The target is a bacterial DUF433 domain-containing protein.

Target sequence: MPPKRIVSRPDVMFGKPCFEGTRIPVDLVVEAIAAGEPVEQVLRAYPRLTAADVRVALLYAAEAVRLEVSHPLAGL

Starting antibody Fv, with heavy (HC) and light (LC) chains each numbered sequentially: VH: EVQLVESGGGLVQPGGSLRLSCAASGFTFSKSLIHWVRQAPGKGLEWVASILPEKGLIYYADSVKGRFTISADTSKNTAYLQMNSLRAEDTAVYYCARSSESSSSLLFFSFDYWGQGTLVTVSS VL: DIQMTQSPSSLSASVGDRVTITCRASQSVEGVYAWYQQKPGKAPKLLIYSASYLASGVPSRFSGSRSGTDFTLTISSLQPEDFATYYCQQFDLDLEPWTFGQGTKVEIK

Here is the predicted structure of the unmutated complex.
Amino acid sequence: MPPKRIVSRPDVMFGKPCFEGTRIPVDLVVEAIAAGEPVEQVLRAYPRLTAADVRVALLYAAEAVRLEVSHPLAGL
Amino acid sequence: EVQLVESGGGLVQPGGSLRLSCAASGFTFSKSLIHWVRQAPGKGLEWVASILPEKGLIYYADSVKGRFTISADTSKNTAYLQMNSLRAEDTAVYYCARSSESSSSLLFFSFDYWGQGTLVTVSS
Amino acid sequence: DIQMTQSPSSLSASVGDRVTITCRASQSVEGVYAWYQQKPGKAPKLLIYSASYLASGVPSRFSGSRSGTDFTLTISSLQPEDFATYYCQQFDLDLEPWTFGQGTKVEIK
């Protein structure tokens, strides 16, 4: 199956980025992987998702990191 | 310091009405989900209603739909629960709670601060 | 209707025991899960959010885990202050209601 797009809609999950056609916030999936959950366990928790969807979520997070702007802290 | 203080509990007859208040401080009230959770004597927790004041989003448990109304006054940092057509099974301690202001979905749906509750007794 | 079923409903244990409480959702696995502790006459206190994350100020003897449809709270070595009632909670991503389990009372043996 093709991976789901990631969309933000004001009336879905408080505007949080979700997998299109679902109400599953992307950050729930990314944080589960970051906490060390095996992909197979994540897919059991979110049966509407596929391994391709998990990869797309990680790529989305990687892009967000590339676009981040940091402000230096004074005295550091 | 985050604080939630409930008030307005008391004794009321079946079919009566009561309005509970939840005064909040120490956080951005309009951006937090505010919840009412009740606990009947000797029983477990039951979620009742929630509001996100900034977006006007409101949720009710099926057991209270049509009888209870949740609202908020952001100028007073206060949430309300208007309870109408009260029944004996509505007898409980009513807690006010919040979800974190965080945009993280990991924490946003958990109730990280609670008030101490106000008792509502519905009896003849 | 979504129900959260906790096992056991109550248990007796001694200080130092390892305690495990399990919670299962009746219909949906797609949710966000939390655990709360409540002592008599007090409001509940958040212990675990998103199934496995420790809330601020909660001792490390508490842990949460997920296995399929089962959600587990573990106390690795029970302390006197841990005798309380524990509740699991689900937020269903599709229906958006919060549902609590019926509670598990942990008592002194």
């Amino acid at each position: 199956m093709p991976p789901k797009r990631i969309v933000s809609r004001p009336d879905v999950m408080f505007g949080k980025p979700c997998f299109e056609g679902t109400r599953i916030p992307v950050d729930l999936v990314v944080e589960a992987i970051a906490a060390g959950e095996p992909v197979e366990q994540v897919l059991r928790a979110y049966p509407r998702l596929t391994a391709a969807d998990v990869r797309v979520a990680l790529l989305y997070a990687a892009e967000a990191v590339r676009l981040e702007v940091s402000h230096p802290l004074a005295g550091l | 310091e985050v604080q939630l203080v409930e008030s307005g509990g008391g004794l009321v007859q079946p079919g009566g009405s009561l309005r509970l208040s939840c005064a909040a401080s120490g956080f951005t009230f309009s951006k937090s989900l505010i919840h009412w959770v009740r606990q009947a004597p000797g029983k477990g927790l039951e979620w009742v209603a929630s509001i996100l004041p900034e977006k006007g989003l409101i949720y009710y448990a099926d057991s209270v739909k049509g009888r209870f109304t949740i609202s908020a006054d952001t100028s007073k940092n206060t949430a309300y629960l208007q309870m109408n057509s009260l029944r004996a099974e509505d007898t409980a301690v009513y807690y006010c709670a919040r979800s974190s202001e965080s945009s993280s979905s990991l924490l946003f749906f958990s109730f990280d601060y609670w008030g101490q509750g106000t008792l509502v007794t519905v009896s003849s | 209707d979504i129900q959260m079923t906790q096992s056991p409903s109550s248990l007796s244990a001694s200080v130092g025991d390892r305690v495990t409480i399990t919670c299962r959702a009746s219909q949906s696995v797609e949710g966000v899960y939390a655990w709360y502790q409540q002592k008599p006459g007090k409001a509940p206190k958040l212990l675990i959010y998103s199934a496995s994350y420790l809330a601020s100020g909660v001792p490390s003897r508490f842990s949460g885990s997920r296995s399929g449809t089962d959600f587990t709270l573990t106390i690795s070595s029970l302390q006197p202050e841990d005798f309380a009632t524990y509740y699991c909670q689900q937020f269903d991503l599709d229906l958006e209601p919060w549902t609590f389990g019926q509670g598990t009372k942990v008592e002194i043996k």

All structures and binding effects described here are computed predictions; none is measured in a laboratory.

## Step 1: LC Y53I

Problem: Is LC Y53I, in CDR-L2, expected to increase affinity for the target?

Solution: No; a decrease is expected, so the starting design remains the incumbent. Either side chain rests against target A35, but HC S105 loses its packing with target L28, and LC E30 with target R48. A new salt bridge from LC R66 to target E37 apparently does not compensate.

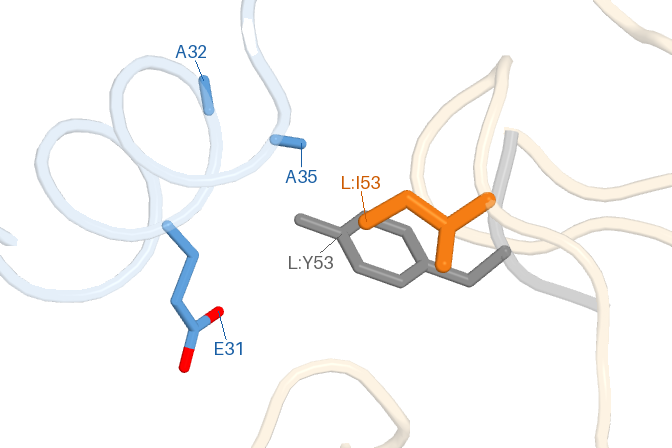
LC Y53I, with the old side chain in gray, the new in orange, and target E31, A32 and A35 in blue. Dashes in these pictures mark polar contacts in a single prediction; the text counts only contacts that most of the models share.

## Step 2: HC S105A

Problem: How does HC S105A, in CDR-H3, change affinity?

Solution: It is predicted to raise it, and joins the incumbent. Serine hydrogen-bonds to target D27 and touches L28. Alanine instead lies against target D27 and E31, and its backbone bonds to E31. A small methyl group may let the loop settle better against this helix.

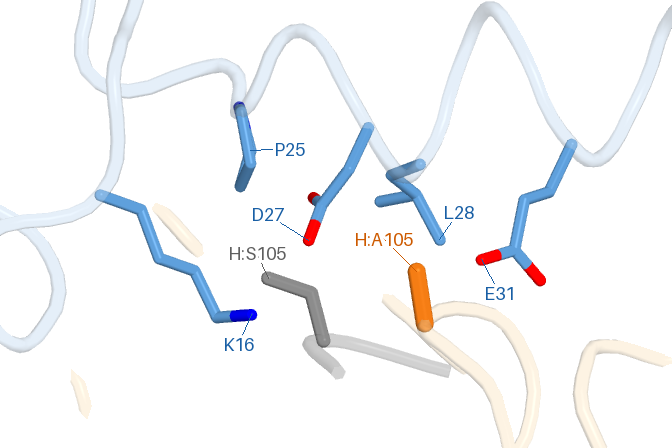
HC S105A beside target D27, L28 and E31.

## Step 3: LC L93Y

Problem: Could you say whether LC L93Y, in CDR-L3, favours binding?

Solution: It is predicted to be strongly unfavourable and is dropped. Leucine nestles among target M13, I24, P25 and Y46. Tyrosine adds contacts, including a hydrogen bond to target Y46, but loses the backbone bond to R23. HC E101 also gains a salt bridge to target K16 while nearing the like-charged D27. The ring may be too bulky to fit without disturbing its surroundings.

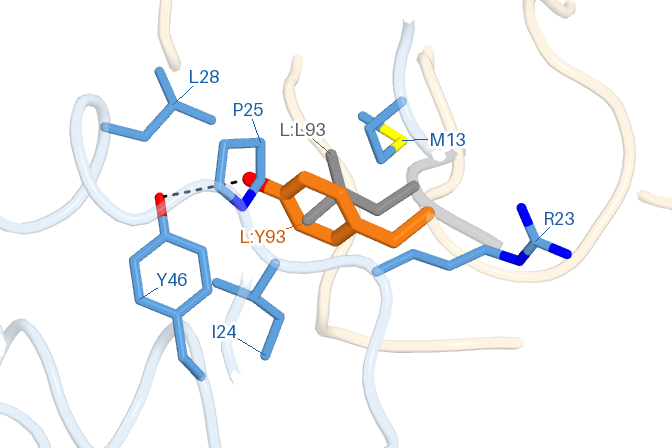
LC L93Y among target M13, R23, I24, P25 and Y46.

## Step 4: HC A105N

Problem: Is HC A105N expected to increase affinity?

Solution: No; a large decrease is expected, and alanine stays. It fits closely against target D27 and E31, whereas asparagine yields no reliable model of the complex. The site may lack room for a larger polar group.

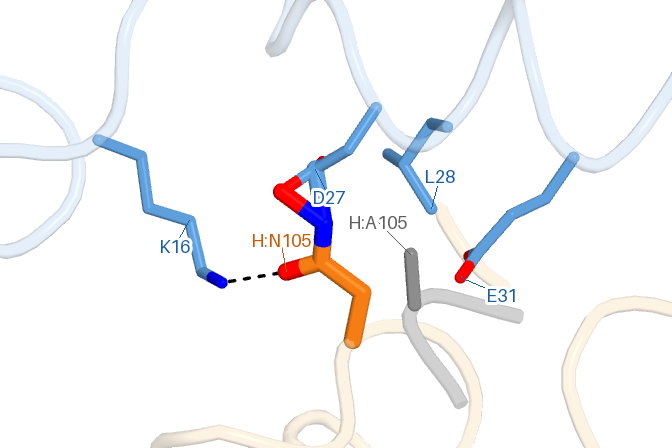
HC A105N near target D27, L28 and E31.

## Step 5: HC F109N + LC E30R + LC F91Y

Problem: How do these mutations together change affinity?

Solution: Predicted affinity falls sharply, and all are discarded. In the incumbent, both phenylalanines touch target M13, and LC E30 forms a salt bridge with target R48. The variant cannot be placed with confidence. Charge reversal and lost hydrophobic packing are plausible causes, but cannot be separated.

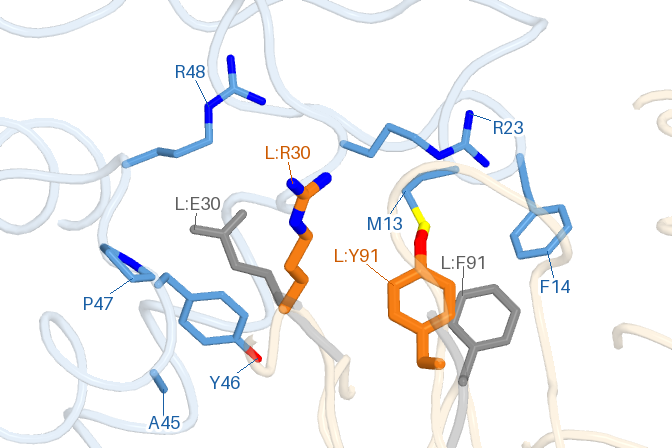
LC E30R + LC F91Y with target M13, F14, Y46 and R48.

## Step 6: HC S104V

Problem: Is HC S104V, in CDR-H3, a favourable change for binding?

Solution: No, the prediction is unfavourable, and serine stays. Its hydroxyl hydrogen-bonds to target E31, which valine only grazes. A branched, nonpolar group probably suits this acidic neighbour poorly, even though the HC L106 backbone gains a bond to it.

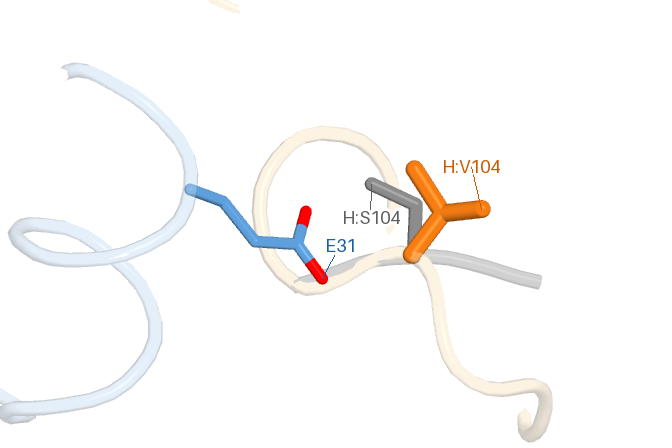
HC S104V beside target E31.

## Step 7: HC P53I + HC E54S + LC G31A

Problem: Is this combination in CDR-H2 and CDR-L1 expected to increase affinity?

Solution: Yes, an increase is expected, and all three enter the incumbent. Before and after, neither HC position steadily touches the target, and LC position 31 only brushes target Y46. The contacts do not explain the gain, and no single mutation can be credited.

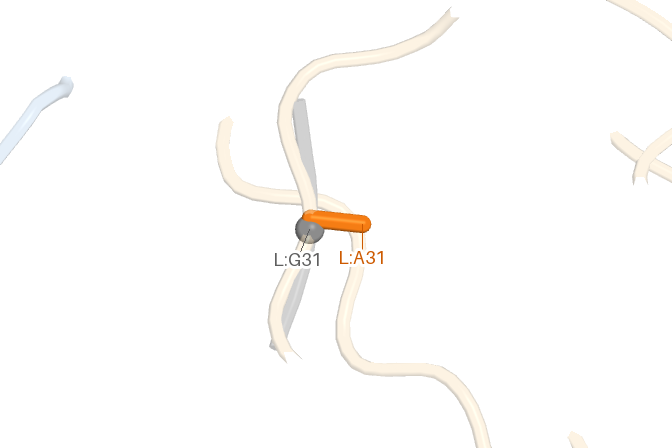
LC G31A, with no target residue close enough to draw.

## Step 8: HC L106Y

Problem: How does HC L106Y, in CDR-H3, change affinity?

Solution: It is predicted to lower it, so leucine stays. Leucine lies against target E31 and A32. Tyrosine gives up A32 and hydrogen-bonds to target Y46 and the L28 backbone, while LC Y53 loses its packing with target E37. The new bonds may not repay the cost of accommodating the ring.

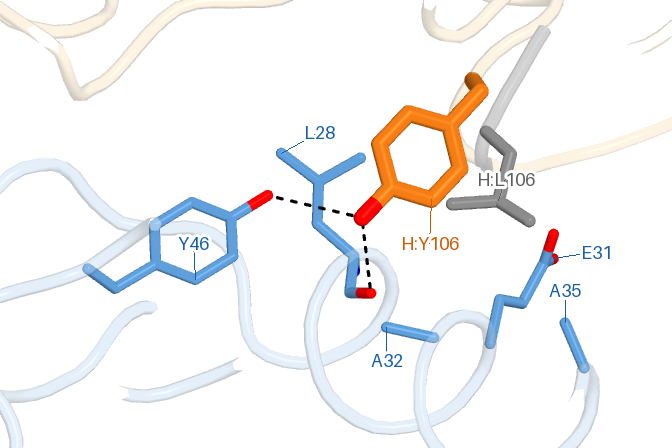
HC L106Y with target L28, E31, A32 and Y46.

## Step 9: HC I34L

Problem: Could you say whether HC I34L, in CDR-H1, helps binding?

Solution: It is predicted to be neutral and is not adopted. Neither residue makes lasting contact with the target, and their similar size and chemistry probably leave the loop much as it is.

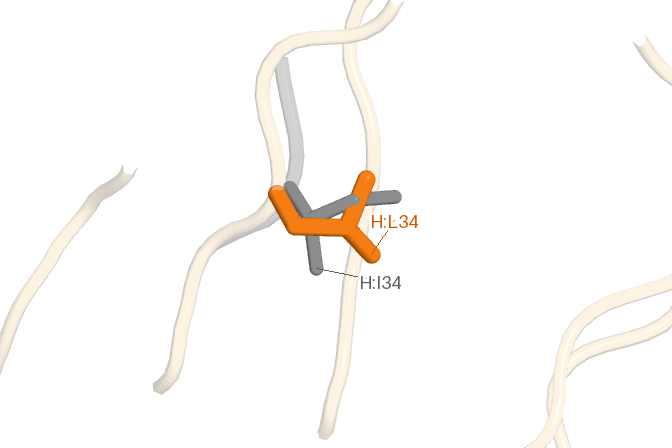
HC I34L, with no target residue near enough to show.

## Step 10: LC P97V

Problem: Is LC P97V, in CDR-L3, expected to increase affinity?

Solution: Yes, a gain is expected, and valine is carried forward. Neither residue steadily touches the target. Framework residue LC R66 gains contact with target A45, while LC L93 and LC D94 lose backbone bonds to target R23. Removing proline may relax the loop, but the contacts give no clear explanation.

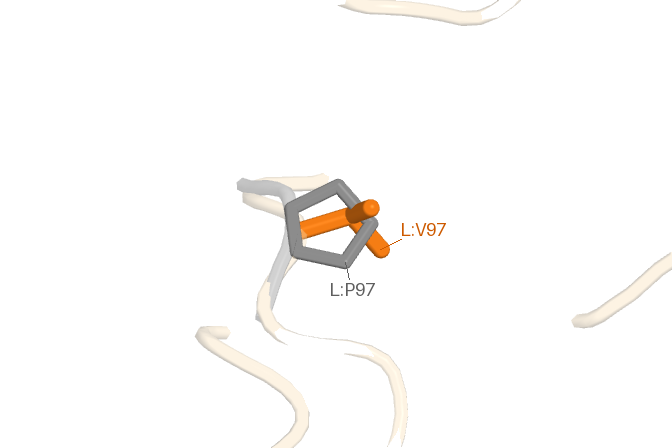
LC P97V, with no target residue within drawing range.

## Step 11: HC L52I + HC F108L + LC D94F

Problem: What does this combination do to affinity?

Solution: It lowers predicted affinity, and the incumbent stands. Both HC positions still touch target F14, but HC L108 no longer reaches target K16. LC F94 trades a salt bridge with target R48 for packing and a backbone bond with R23. HC K55 and LC E30 also lose hydrogen bonds to the target backbone. Any of these losses could contribute.

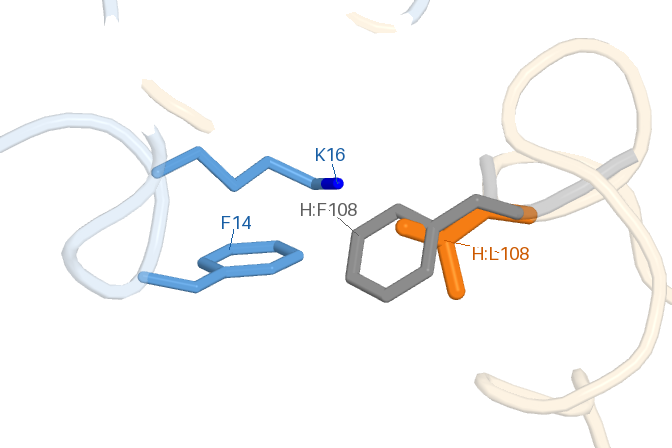
HC F108L beside target F14 and K16.

## Step 12: HC L52E + HC F109L + LC F91Y

Problem: Are these mutations favourable for binding?

Solution: No, they are predicted to be very unfavourable, and none is kept. The binder shifts on the target. HC L109 keeps target M13 but loses F14 and L28, and LC Y91 leaves target M13 and F14. HC E52 still touches target F14, but HC K55, HC L57 and HC Y59 let go. Together, the added polarity and smaller side chain seem to break up a hydrophobic pocket.

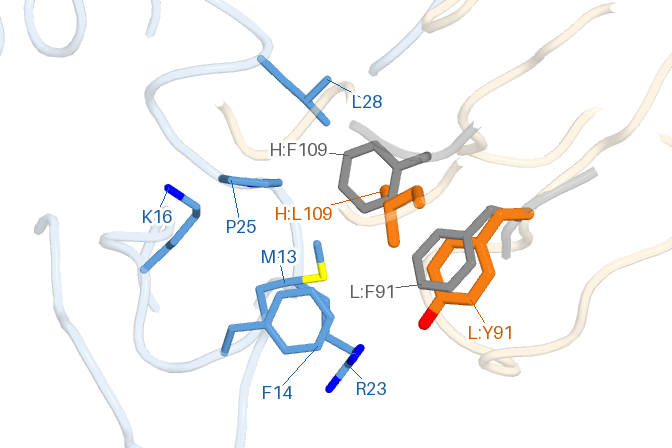
HC F109L + LC F91Y with target M13, F14, R23 and L28.

## Step 13: HC S104G + HC F108Y + LC S50F

Problem: Is this set expected to increase affinity?

Solution: No; little change is expected, and the incumbent stays. HC G104 loses the hydrogen bond to target E31, while HC Y108 preserves packing with target F14 and K16. LC F50 covers target L28, A32 and E37, where serine hardly reaches L28, and HC F109 loses that same target leucine. Gains and losses may cancel.

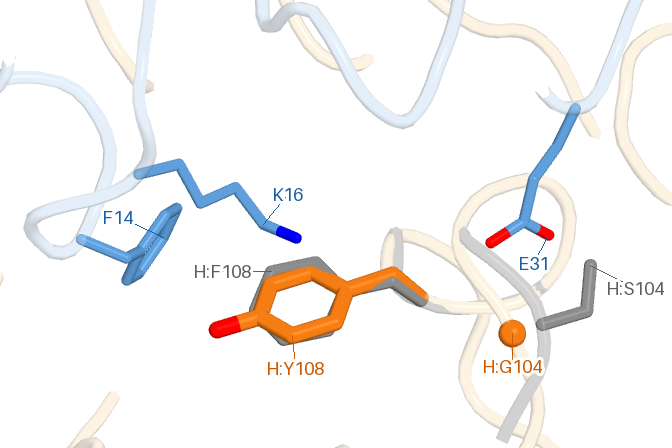
HC S104G + HC F108Y with target F14, K16 and E31.

## Step 14: HC L106D

Problem: How does HC L106D change affinity?

Solution: A drop is predicted, so leucine is retained. Aspartate gives up the packing against target E31 and A32 and puts a negative charge beside E31, making repulsion a likely cause. HC S104 also loses its hydrogen bond to that glutamate.

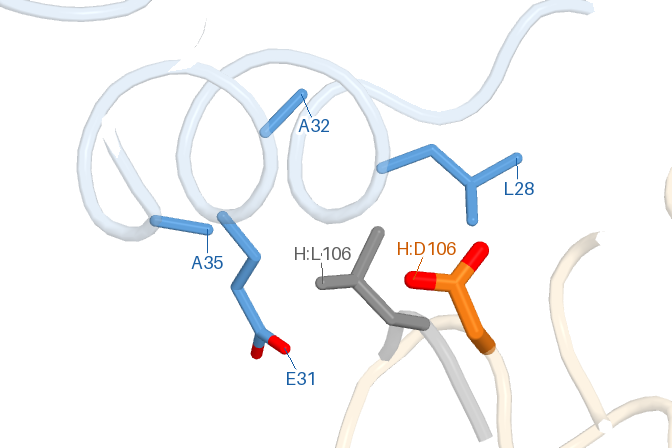
HC L106D near target E31 and A32.

## Step 15: HC S104T + HC L106H + LC F91D

Problem: Could you say whether this combination favours binding?

Solution: It is computed to be highly unfavourable and is set aside. HC T104 loses the bond to target E31, and HC H106 swaps packing with target A32 for L28, hydrogen-bonding to both backbones. LC D91 loses hold of target M13 and F14. A charge probably suits that nonpolar patch poorly, though its effect is not isolated.

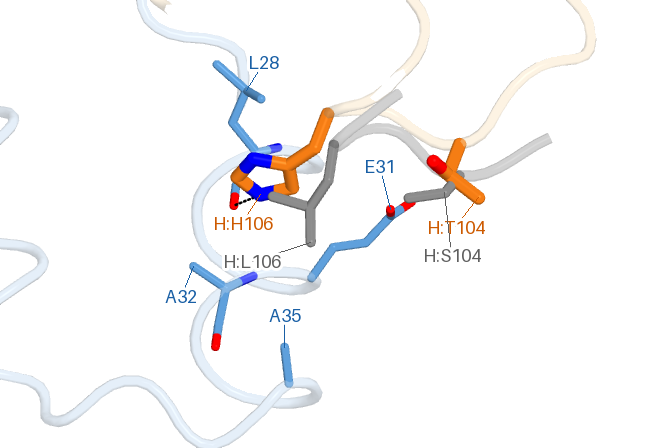
HC S104T + HC L106H with target L28, E31 and A32.

## Step 16: HC F108D + LC E96W + LC W98Y

Problem: Are these mutations expected to increase affinity?

Solution: No; a steep decrease is expected, and the incumbent holds. In it, HC F108 and LC W98 touch target F14, and LC E96 pairs with target R23. The variant has no dependable bound structure, so disrupted aromatic packing and charge pairing are only possible explanations.

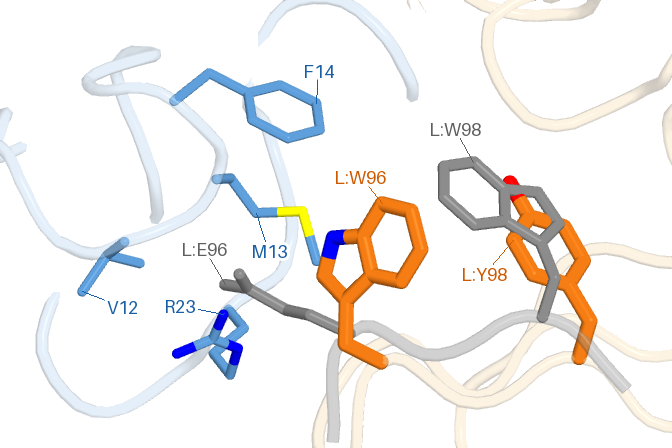
LC E96W + LC W98Y near target M13, F14 and R23.

## Step 17: LC E96T

Problem: How does LC E96T, in CDR-L3, change affinity?

Solution: It reduces modelled affinity and is not kept. Glutamate forms a salt bridge with target R23, touches M13 and bonds to its backbone. Threonine instead hydrogen-bonds to target R23 and touches F14, which LC W98 releases. Although neighbouring backbone bonds to target R23 return, glutamate's charge and reach appear more valuable.

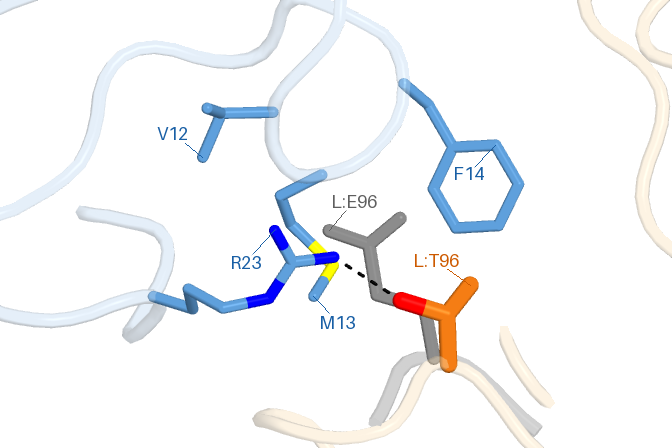
LC E96T beside target M13, F14 and R23.

## Step 18: HC L52I + HC Y59H + LC V32A

Problem: Is this combination favourable for binding?

Solution: No, it is predicted to be unfavourable and is left out. Both HC positions keep contact with target F14, but LC A32 no longer reaches target L28. That loss may matter, as may a poorer fit around target F14.

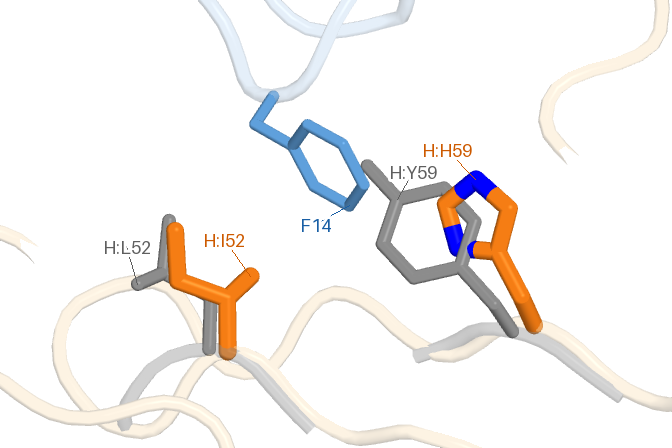
HC L52I + HC Y59H around target F14.

## The resulting design

The best design carries HC P53I + HC E54S + HC S105A + LC G31A + LC P97V and is predicted to bind far better than the start.

Final sequence: VH: EVQLVESGGGLVQPGGSLRLSCAASGFTFSKSLIHWVRQAPGKGLEWVASILISKGLIYYADSVKGRFTISADTSKNTAYLQMNSLRAEDTAVYYCARSSESSSALLFFSFDYWGQGTLVTVSS VL: DIQMTQSPSSLSASVGDRVTITCRASQSVEAVYAWYQQKPGKAPKLLIYSASYLASGVPSRFSGSRSGTDFTLTISSLQPEDFATYYCQQFDLDLEVWTFGQGTKVEIK

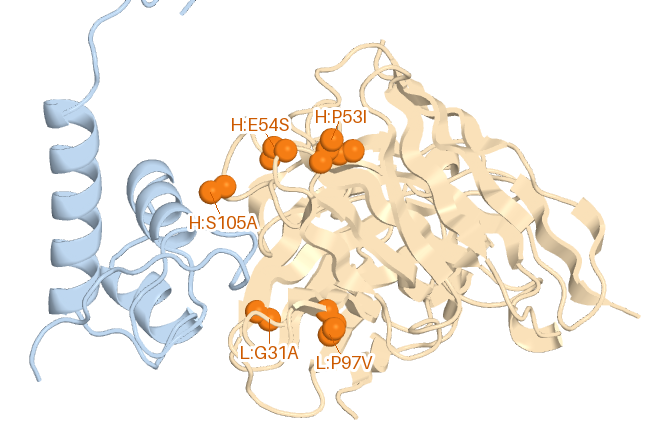
The final complex, with the target in pale blue, the binder in pale orange and the mutated side chains as orange spheres.

## What this target wants

The predictions favour a hydrophobic, aromatic enclosure for target M13 and F14, built from HC L33, L52, L57, Y59, F108 and F109 together with LC F91 and W98. Every combination that puts an acid into this lining fares much worse.

Along the target helix from D27 to A35, they favour serine at HC 104, a small alanine at HC 105, leucine at HC 106 and tyrosine at LC 53. Asparagine at HC 105 and a negative charge at HC 106 are best avoided.

The basic target residues appear to want acidic partners: LC E96 for target R23, and LC E30 and LC D94 for target R48. Only LC E96 is tested alone.

Extra contacts do not guarantee better predicted binding, since tyrosine adds them at both LC 93 and HC 106 yet loses to leucine. The predictions instead reward some loop mutations that scarcely touch the target, namely LC P97V and, as a group, HC P53I + HC E54S + LC G31A.